# A minibinder against a putative pyruvate, phosphate dikinase regulatory protein

A lysine at the foot of a serine-rich loop, just where the chain turns into a helix, marked this site. The target was a putative pyruvate, phosphate dikinase regulatory protein from Anaplasmataceae, possibly a single domain of it, and the binder had 75 residues.

Target sequence: MNASVVLNLHLISDSTCETVAAVAKSALEHFRSIEVNEFVWSFINSCEQIDKIMSLIEHDKYNFIMYTMFDDDIRRYLKQKAEVQEIPCIPVLSRVIRELSCYLHVKKDPYVNTGMGLDDEYFTRIDAINYTIAHDDGQNLWDIDKADIIILGVSRTSKSPTSIYLAYRGYRVVNIPLVNSINLSVDLSSMKNKLIVGLTIDIDRLIEIRKTRLVSMRNQNNCQYVDYEHVLVEIKETKRICMQNGWPIIDVTQKSVEEIAATIIQYFNKMQH

Starting binder: RRRRAFFFGGGEFLSEEDAELLLRTLFEIFNDDGSDFDFKFDEDDFEEILDAFLNNGRTLLNLFDIFFDIFFRKR

Backbone model:
Amino acid sequence: MNASVVLNLHLISDSTCETVAAVAKSALEHFRSIEVNEFVWSFINSCEQIDKIMSLIEHDKYNFIMYTMFDDDIRRYLKQKAEVQEIPCIPVLSRVIRELSCYLHVKKDPYVNTGMGLDDEYFTRIDAINYTIAHDDGQNLWDIDKADIIILGVSRTSKSPTSIYLAYRGYRVVNIPLVNSINLSVDLSSMKNKLIVGLTIDIDRLIEIRKTRLVSMRNQNNCQYVDYEHVLVEIKETKRICMQNGWPIIDVTQKSVEEIAATIIQYFNKMQH
Amino acid sequence: RRRRAFFFGGGEFLSEEDAELLLRTLFEIFNDDGSDFDFKFDEDDFEEILDAFLNNGRTLLNLFDIFFDIFFRKR
């Protein structure tokens, strides 16, 4: 009996999975020869979400479900779906609550705790991340009106890393490269309730960064990419567009992604007031 | 040239393939367009992040938590 057992453990909760994960960790300490792959499913509040989870389960593996669910209809649906697929599905705390209720002769009040503060922030961050990745580098501009923040800049000004960090912080971001004066497919000057900012950098520093990238890009013949006069035109055009429209400009020279993001958030908060 | 990542909502499982694609996209973004001049993600970082993701839950936010933990550690 030398085979290692691999368990796919699915932790499902209508809020965070903190309690379920703590119970699972303690229980698994009794099974030191088992390899465990954990799948955490937080904020599960619909039958459609349960259907999605069940569709992702690998049936050629050992699967086990541990859950906390307050809503009876959703809990029943989960149990039904797990039974059909012959997957063990164990509620956490249900036995304890039942035994306490019996002993104390007190019914546990039905109560839906959406975790309103945490739930709202959690889904906002997920939505922001999905949106921002889909709109990276000027993609999918037909949907730009859903953005909170629009970042303009030439290549190598940390537009995309900053956008991703802002999305992680809960902001829907579109970043648009301004490589030349060829038209944008969207009229940004007509946008309302959106922060539009331009990023700029010291020209000597930009050329240094771009020279390093040319070496890593193999067979690159494009001298304009690092040509001082061409690069200067790119930077000036970015500044000109932002000045003409009254959009703030942030110099990113020697600044970290989080420093740039903090500045953008400060501008965003000022715009909201 | 950037590849579009495809993924689910935060309460959904990311397949290993989708997580790898997303992580590669993040590496491209941060290695290509970062202003943090002395820093790049490498294949050892990729393996570390992916291993942590696969062994500690497979949600979108968990992947990003791990990614940024390593990003800030390396700066």

Every structure and every verdict on binding here came from computation, not measurement.

The lysine was the target's K159, and the binder's first helix ended beside it. The binder's third helix lay across the target helices bearing Y122 to I133 and I164 to Y168. Substitutions were always in the binder, and each design was compared with the reference, the best sequence up to that point.

## Helix 3 and the N-terminal loop

The first design carried D65L. In helix 3, D65 had formed a salt bridge with the target's R125 and a hydrogen bond with Y168. The substitution left the binder's predicted hold on the target far looser than in the reference. Leucine only grazed Y168, and the pose shifted. The position probably needed a polar group, since leucine can neither pair with arginine nor accept a hydrogen bond from tyrosine.

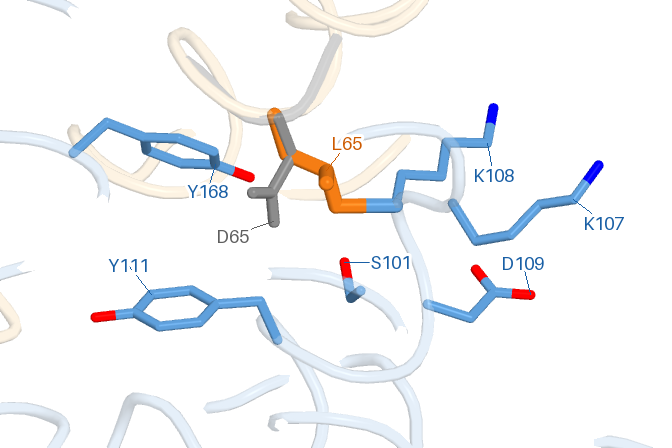
D65L near the target's Y168, with the old side chain gray, the new one orange and target residues blue. Each close-up shows one of several predicted models, with close polar atoms joined by dashes; some don't hold up in repeat predictions, and the text doesn't count them.

Next came E12W/F37Y/L61Y. E12 had no stable partner, F37 lay against the target's R205 and I209, and L61 against Y122, R125 and I126. What the set did to modelled binding was weaken it greatly. W12 brushed the target's V40 and S42, and Y37 lost steady contact. Y61 kept leucine's neighbors and hydrogen-bonded to R125, while the binder's D65 lost its salt bridge to that arginine. The tyrosine may have competed for it, but no substitution was isolated.

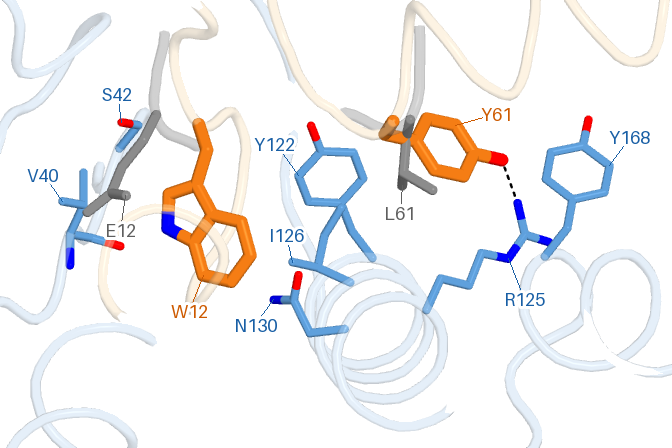
L61Y and E12W with the target's V40, S42, Y122, R125 and I126.

G11F replaced a loop glycine that had skimmed the target's S42 and I44. Here the substitution kept predicted binding steady. The pose shifted, the F11 backbone bonded to the target's N130, and the binder's E12 reached Y122 and I126, while its D33 and S35 each lost a bond to S158. Gains and losses may have cancelled, and the starting sequence remained the reference.

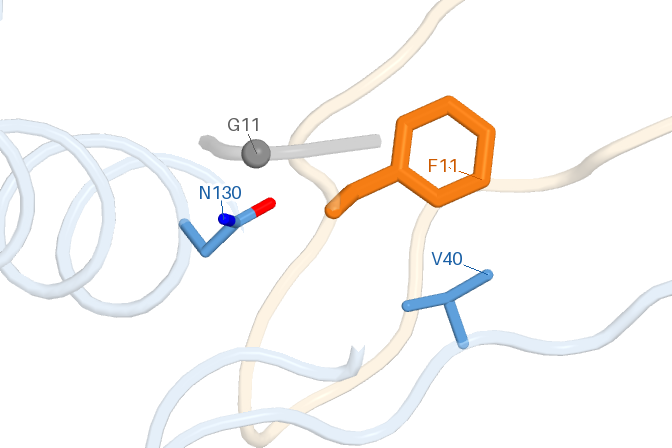
G11F with the target's V40 and N130.

## The loop after helix 1 and outlying positions

S35A removed a hydroxyl just past helix 1. The serine had hydrogen-bonded to the target's S158 and the backbone of K255, and its own backbone also bonded to S158. Binding-wise, the variant was predicted to be improved, and it became the reference. In a shifted pose, the alanine backbone held S158 and added the target's R205. The hydroxyl was apparently dispensable, and a small side chain may have let the main chain settle better.

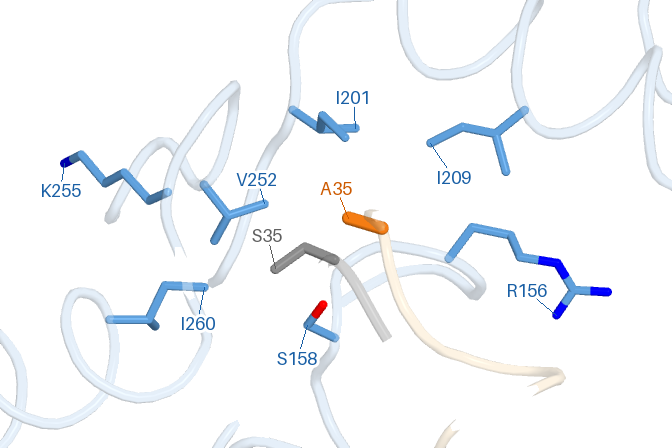
S35A among the target's R156, S158, I209 and K255.

In G10Q/E12D/F64Y, G10 had lightly touched the target's V40 to S42 and N130. E12 now lay against V40, Y122 and I126, bonding to Y122, with the like-charged E38 nearby. F64 covered the target's I129, I133, I164 and Y168. The variant showed much poorer computed binding. Q10 only skimmed W41, the shorter D12 kept just Y122, and Y64 retained I129 and Y168. A hydroxyl among isoleucines could have been costly, though any of the three might have been responsible.

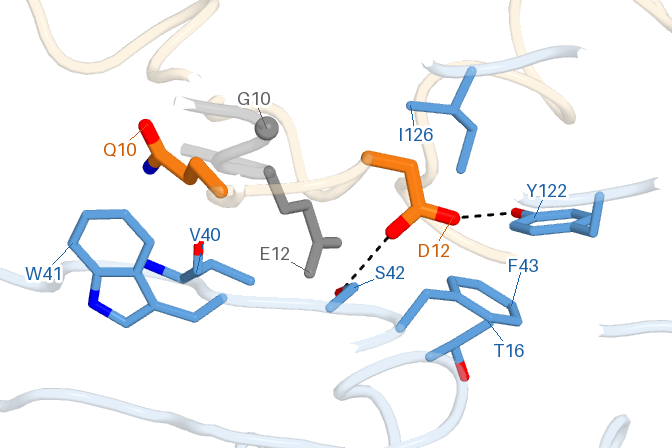
E12D and G10Q near the target's V40, W41, Y122 and I126.

N55D changed a helix 2 residue with no lasting target contact. It left the predicted hold as it was. The aspartate found no partner either, so the added charge presumably lay outside the interface. It was not kept.

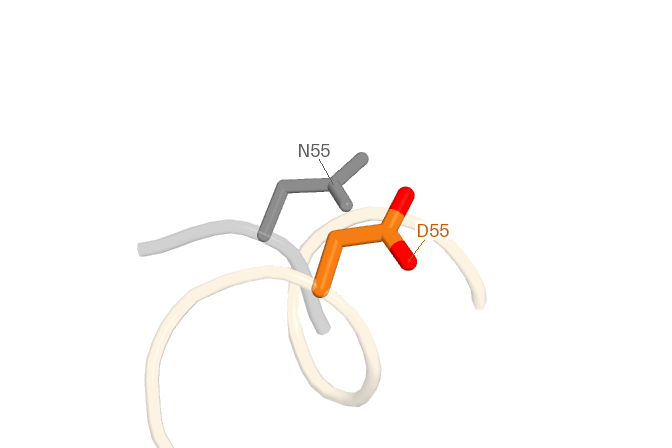
N55D, with no target residue close enough to be drawn.

R1Q/D33Y/A35V followed. R1 had grazed the target's D137, D33 had lain against P161 and shared a backbone bond with S158, and A35 had bonded to S158 and R205. The effect on modelled binding was to weaken it sharply. The pose moved and Q1 made no steady contact. Y33 lay against the target's S158, P161 and V257, bonding to the V257 backbone, but neither it nor V35 kept the old backbone bonds. Added bulk probably pushed the binder's main chain off the loop, though the substitutions were not separated.

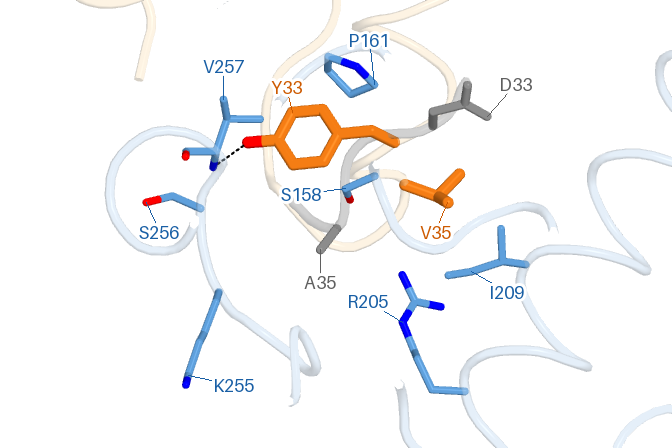
D33Y and A35V with the target's S158, P161, R205 and V257.

K40Y removed a loop lysine that had sat near the like charge of the target's R213. Here the substitution lowered predicted binding, and it was set aside. The tyrosine made no steady contact. Relieving a repulsion would ordinarily help, so the contacts did not explain this result.

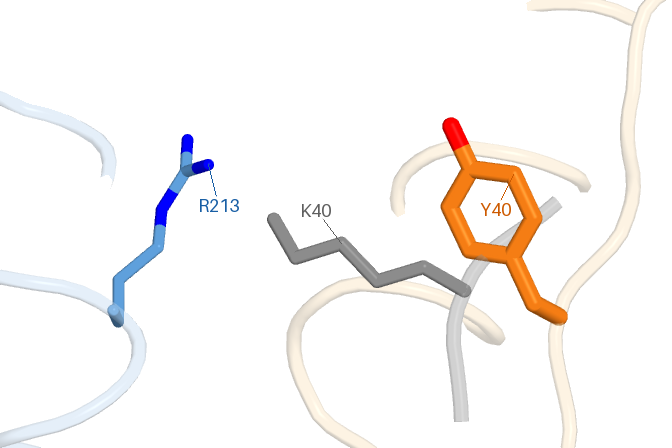
K40Y near the target's R213.

## Helices 3 and 1 and their surroundings

K40Y/G57E/F64M combined that substitution with changes at G57, which had no stable partner in the reference, and F64, which covered the target's I129, I133, I164 and Y168. In predicted binding the variant was improved, and all three substitutions passed into the new reference.

Y40 brushed the target's R213, E57 found no partner, and M64 lay against I129 and Y168. Elsewhere, the binder's A35 met T157, and its D36 formed a salt bridge with R205 and a bond to the Q254 backbone, while F37 left R205. Flexible methionine may have let the binder reseat. Since K40Y alone had been unfavorable, the gain probably needed G57E, F64M or both, but neither was tested singly.

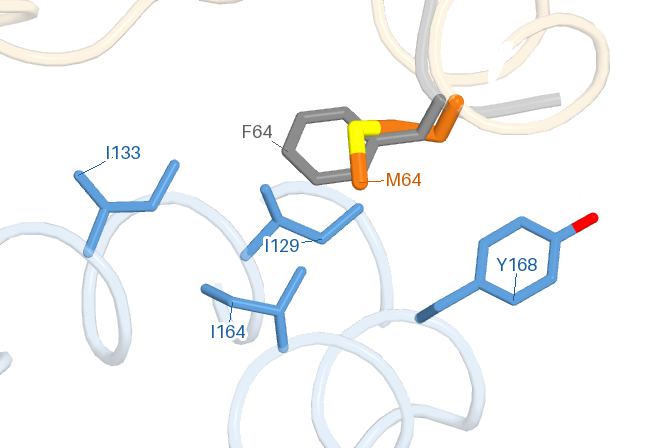
F64M among the target's I129, I133, I164 and Y168.

F71Y added a hydroxyl to a helix 3 ring resting on the target's V257. The variant showed unchanged computed binding and was not adopted. Tyrosine kept V257, suggesting that either ring would serve. The pose shifted, and the binder's F37 returned to R205 as D36 lost its salt bridge there.

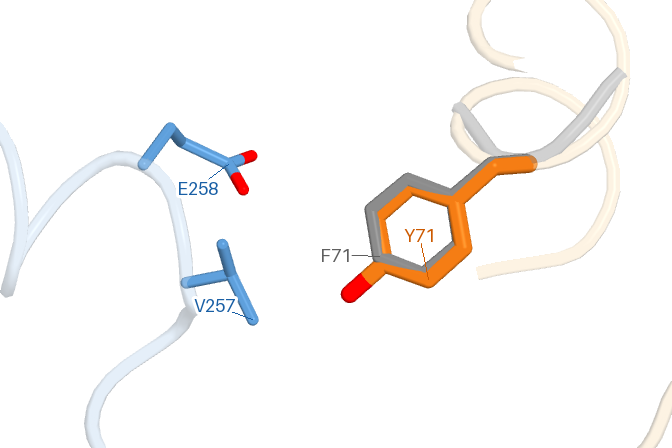
F71Y beside the target's V257 and E258.

In L22I/F30Y/F68L, L22 had only skimmed the target's I133, F30 had covered P161 and I164, and F68 had lain against I164, Y165 and Y168. The set left the predicted hold far looser. No reliable placement emerged, so new contacts could not be read. Altering both rings that met I164 may have spoiled a hydrophobic patch, although a β-branched isoleucine could also have disturbed helix 1.

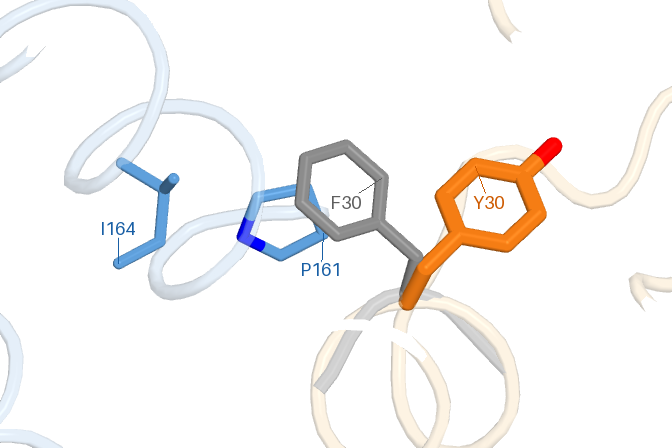
F30Y, overlaid on the reference pose, with the target's P161 and I164.

E16R reversed a charge on helix 1, at a residue with no steady partner. Its predicted effect was to leave binding as it was, and the reference stood. Arginine made no stable contact either, presumably facing away from the site. The binder's D36 again lost R205, suggesting that this salt bridge was not essential.

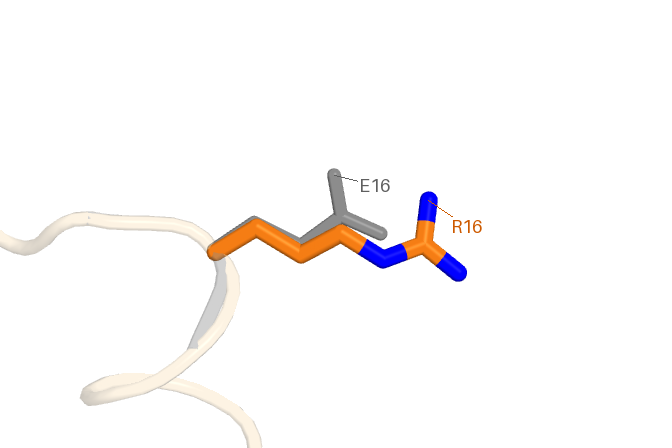
E16R, with no target residue within drawing range.

F8Y/L61R/D65G came next. F8 had no lasting contact, L61 lay against the target's Y122, R125 and I126, and D65 rested on and hydrogen-bonded to Y168. Here the substitutions lowered modelled binding steeply. The binder could not be placed with confidence. An arginine beside the target's R125 might have been repelled, and glycine would have removed the Y168 bond and softened helix 3, but their shares were unknown.

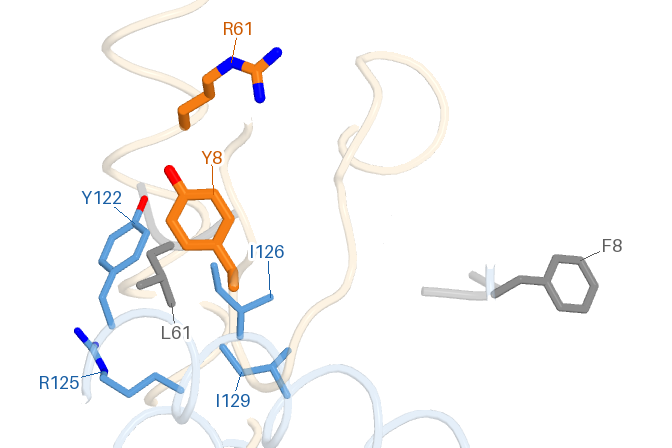
L61R and F8Y, overlaid on the reference pose, with the target's Y122, R125, I126 and I129.

## The loops and the end of helix 1

F7N removed an N-terminal ring that had touched the target's I133. Binding-wise, the variant was predicted to be unchanged, and it was not carried forward. Asparagine made no steady contact, and the binder's R4 and G10 let go of D136 and N130, while its L26 gained I164 and F37 gained R205. The N-terminal contacts seemed to contribute little, or to be easily replaced.

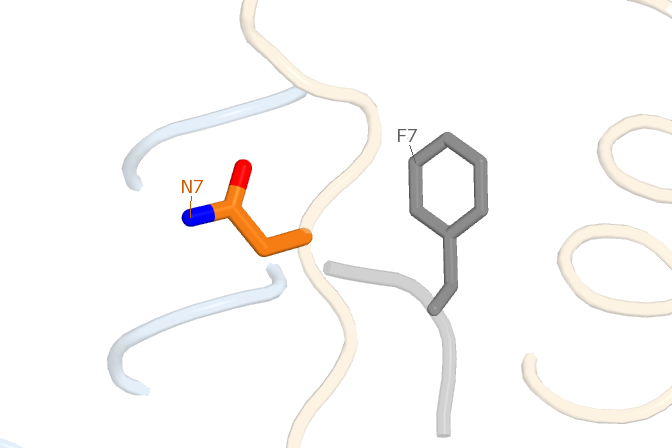
F7N, with no target residue near enough to be shown.

F37V shrank a loop residue then lying against the target's P161 and V257. The variant showed unchanged predicted binding, so the reference stayed. Valine settled against the target's I209 and T212 instead, and the binder's D36 lost its salt bridge to R205. This loop apparently had more than one acceptable resting place.

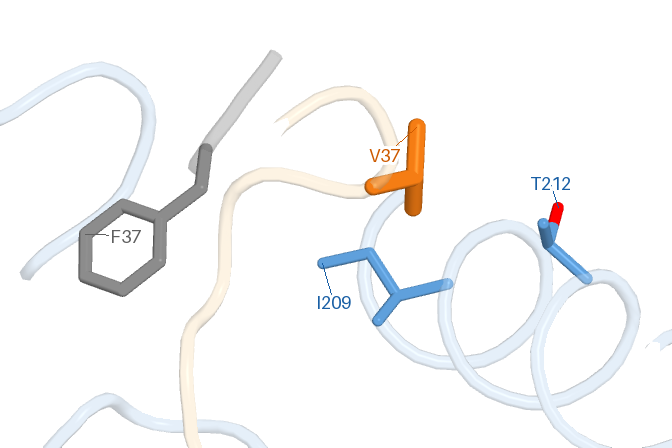
F37V with the target's I209 and T212.

In L26K/D33G/F72W, L26 had grazed the target's I164, and F72 had lain against Y165 and E258. D33 had hydrogen-bonded to the backbone of R156, K159 and S160, shared a backbone bond with S158, and formed a salt bridge with K159. The set left the modelled hold far looser, with no trustworthy pose. Losing the carboxylate was a plausible cause, since such a loop can cradle an anion much as it would a phosphate. A lysine near I164 or a larger ring at binder position 72 could also have contributed.

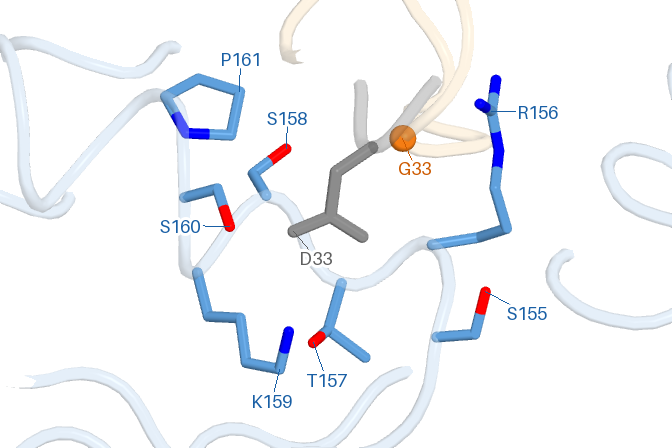
D33G, overlaid on the reference pose, with the target's loop from S155 to P161.

## The interface as a whole

The best design overall carried S35A/K40Y/G57E/F64M. It was predicted to bind better than the start, with a confidently modelled interface.

Final binder: RRRRAFFFGGGEFLSEEDAELLLRTLFEIFNDDGADFDFYFDEDDFEEILDAFLNNERTLLNLMDIFFDIFFRKR

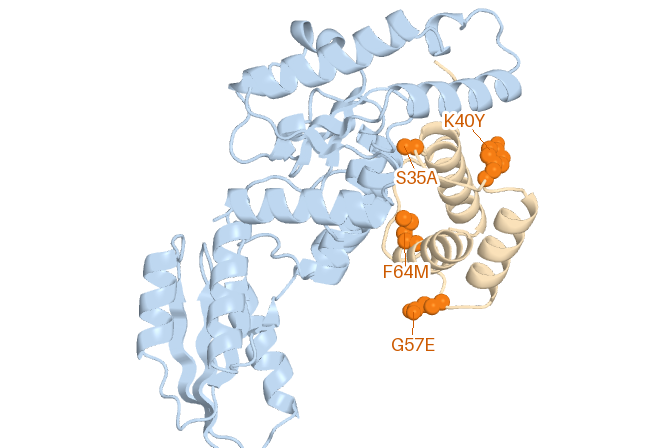
The final complex, with the target pale blue, the binder pale orange and the side chains that differ from the start as orange spheres.

At the target's R156 to S160 loop, the predictions favored an aspartate at binder position 33 and a small alanine at 35, with the main chain close enough to bond to S158. Along the target's helices they favored hydrophobic side chains: I29 and F30 over P161 and I164, L61 against Y122 and I126, M64 against I129, and F68 and F72 around Y165. They also favored an aspartate at 65, facing the target's Y168. Only S35A and D65L isolated any of these preferences, and the rest were inferred from contacts or combined substitutions.

Binder positions 7, 11, 16, 37, 55 and 71 tolerated the single changes tried. The predictions argued against leucine at 65 and against K40Y alone. More tentatively, they disfavored bulk at 33 and 35, glycine at 33 or 65, and polar groups on the hydrophobic face at 30, 61 and 64.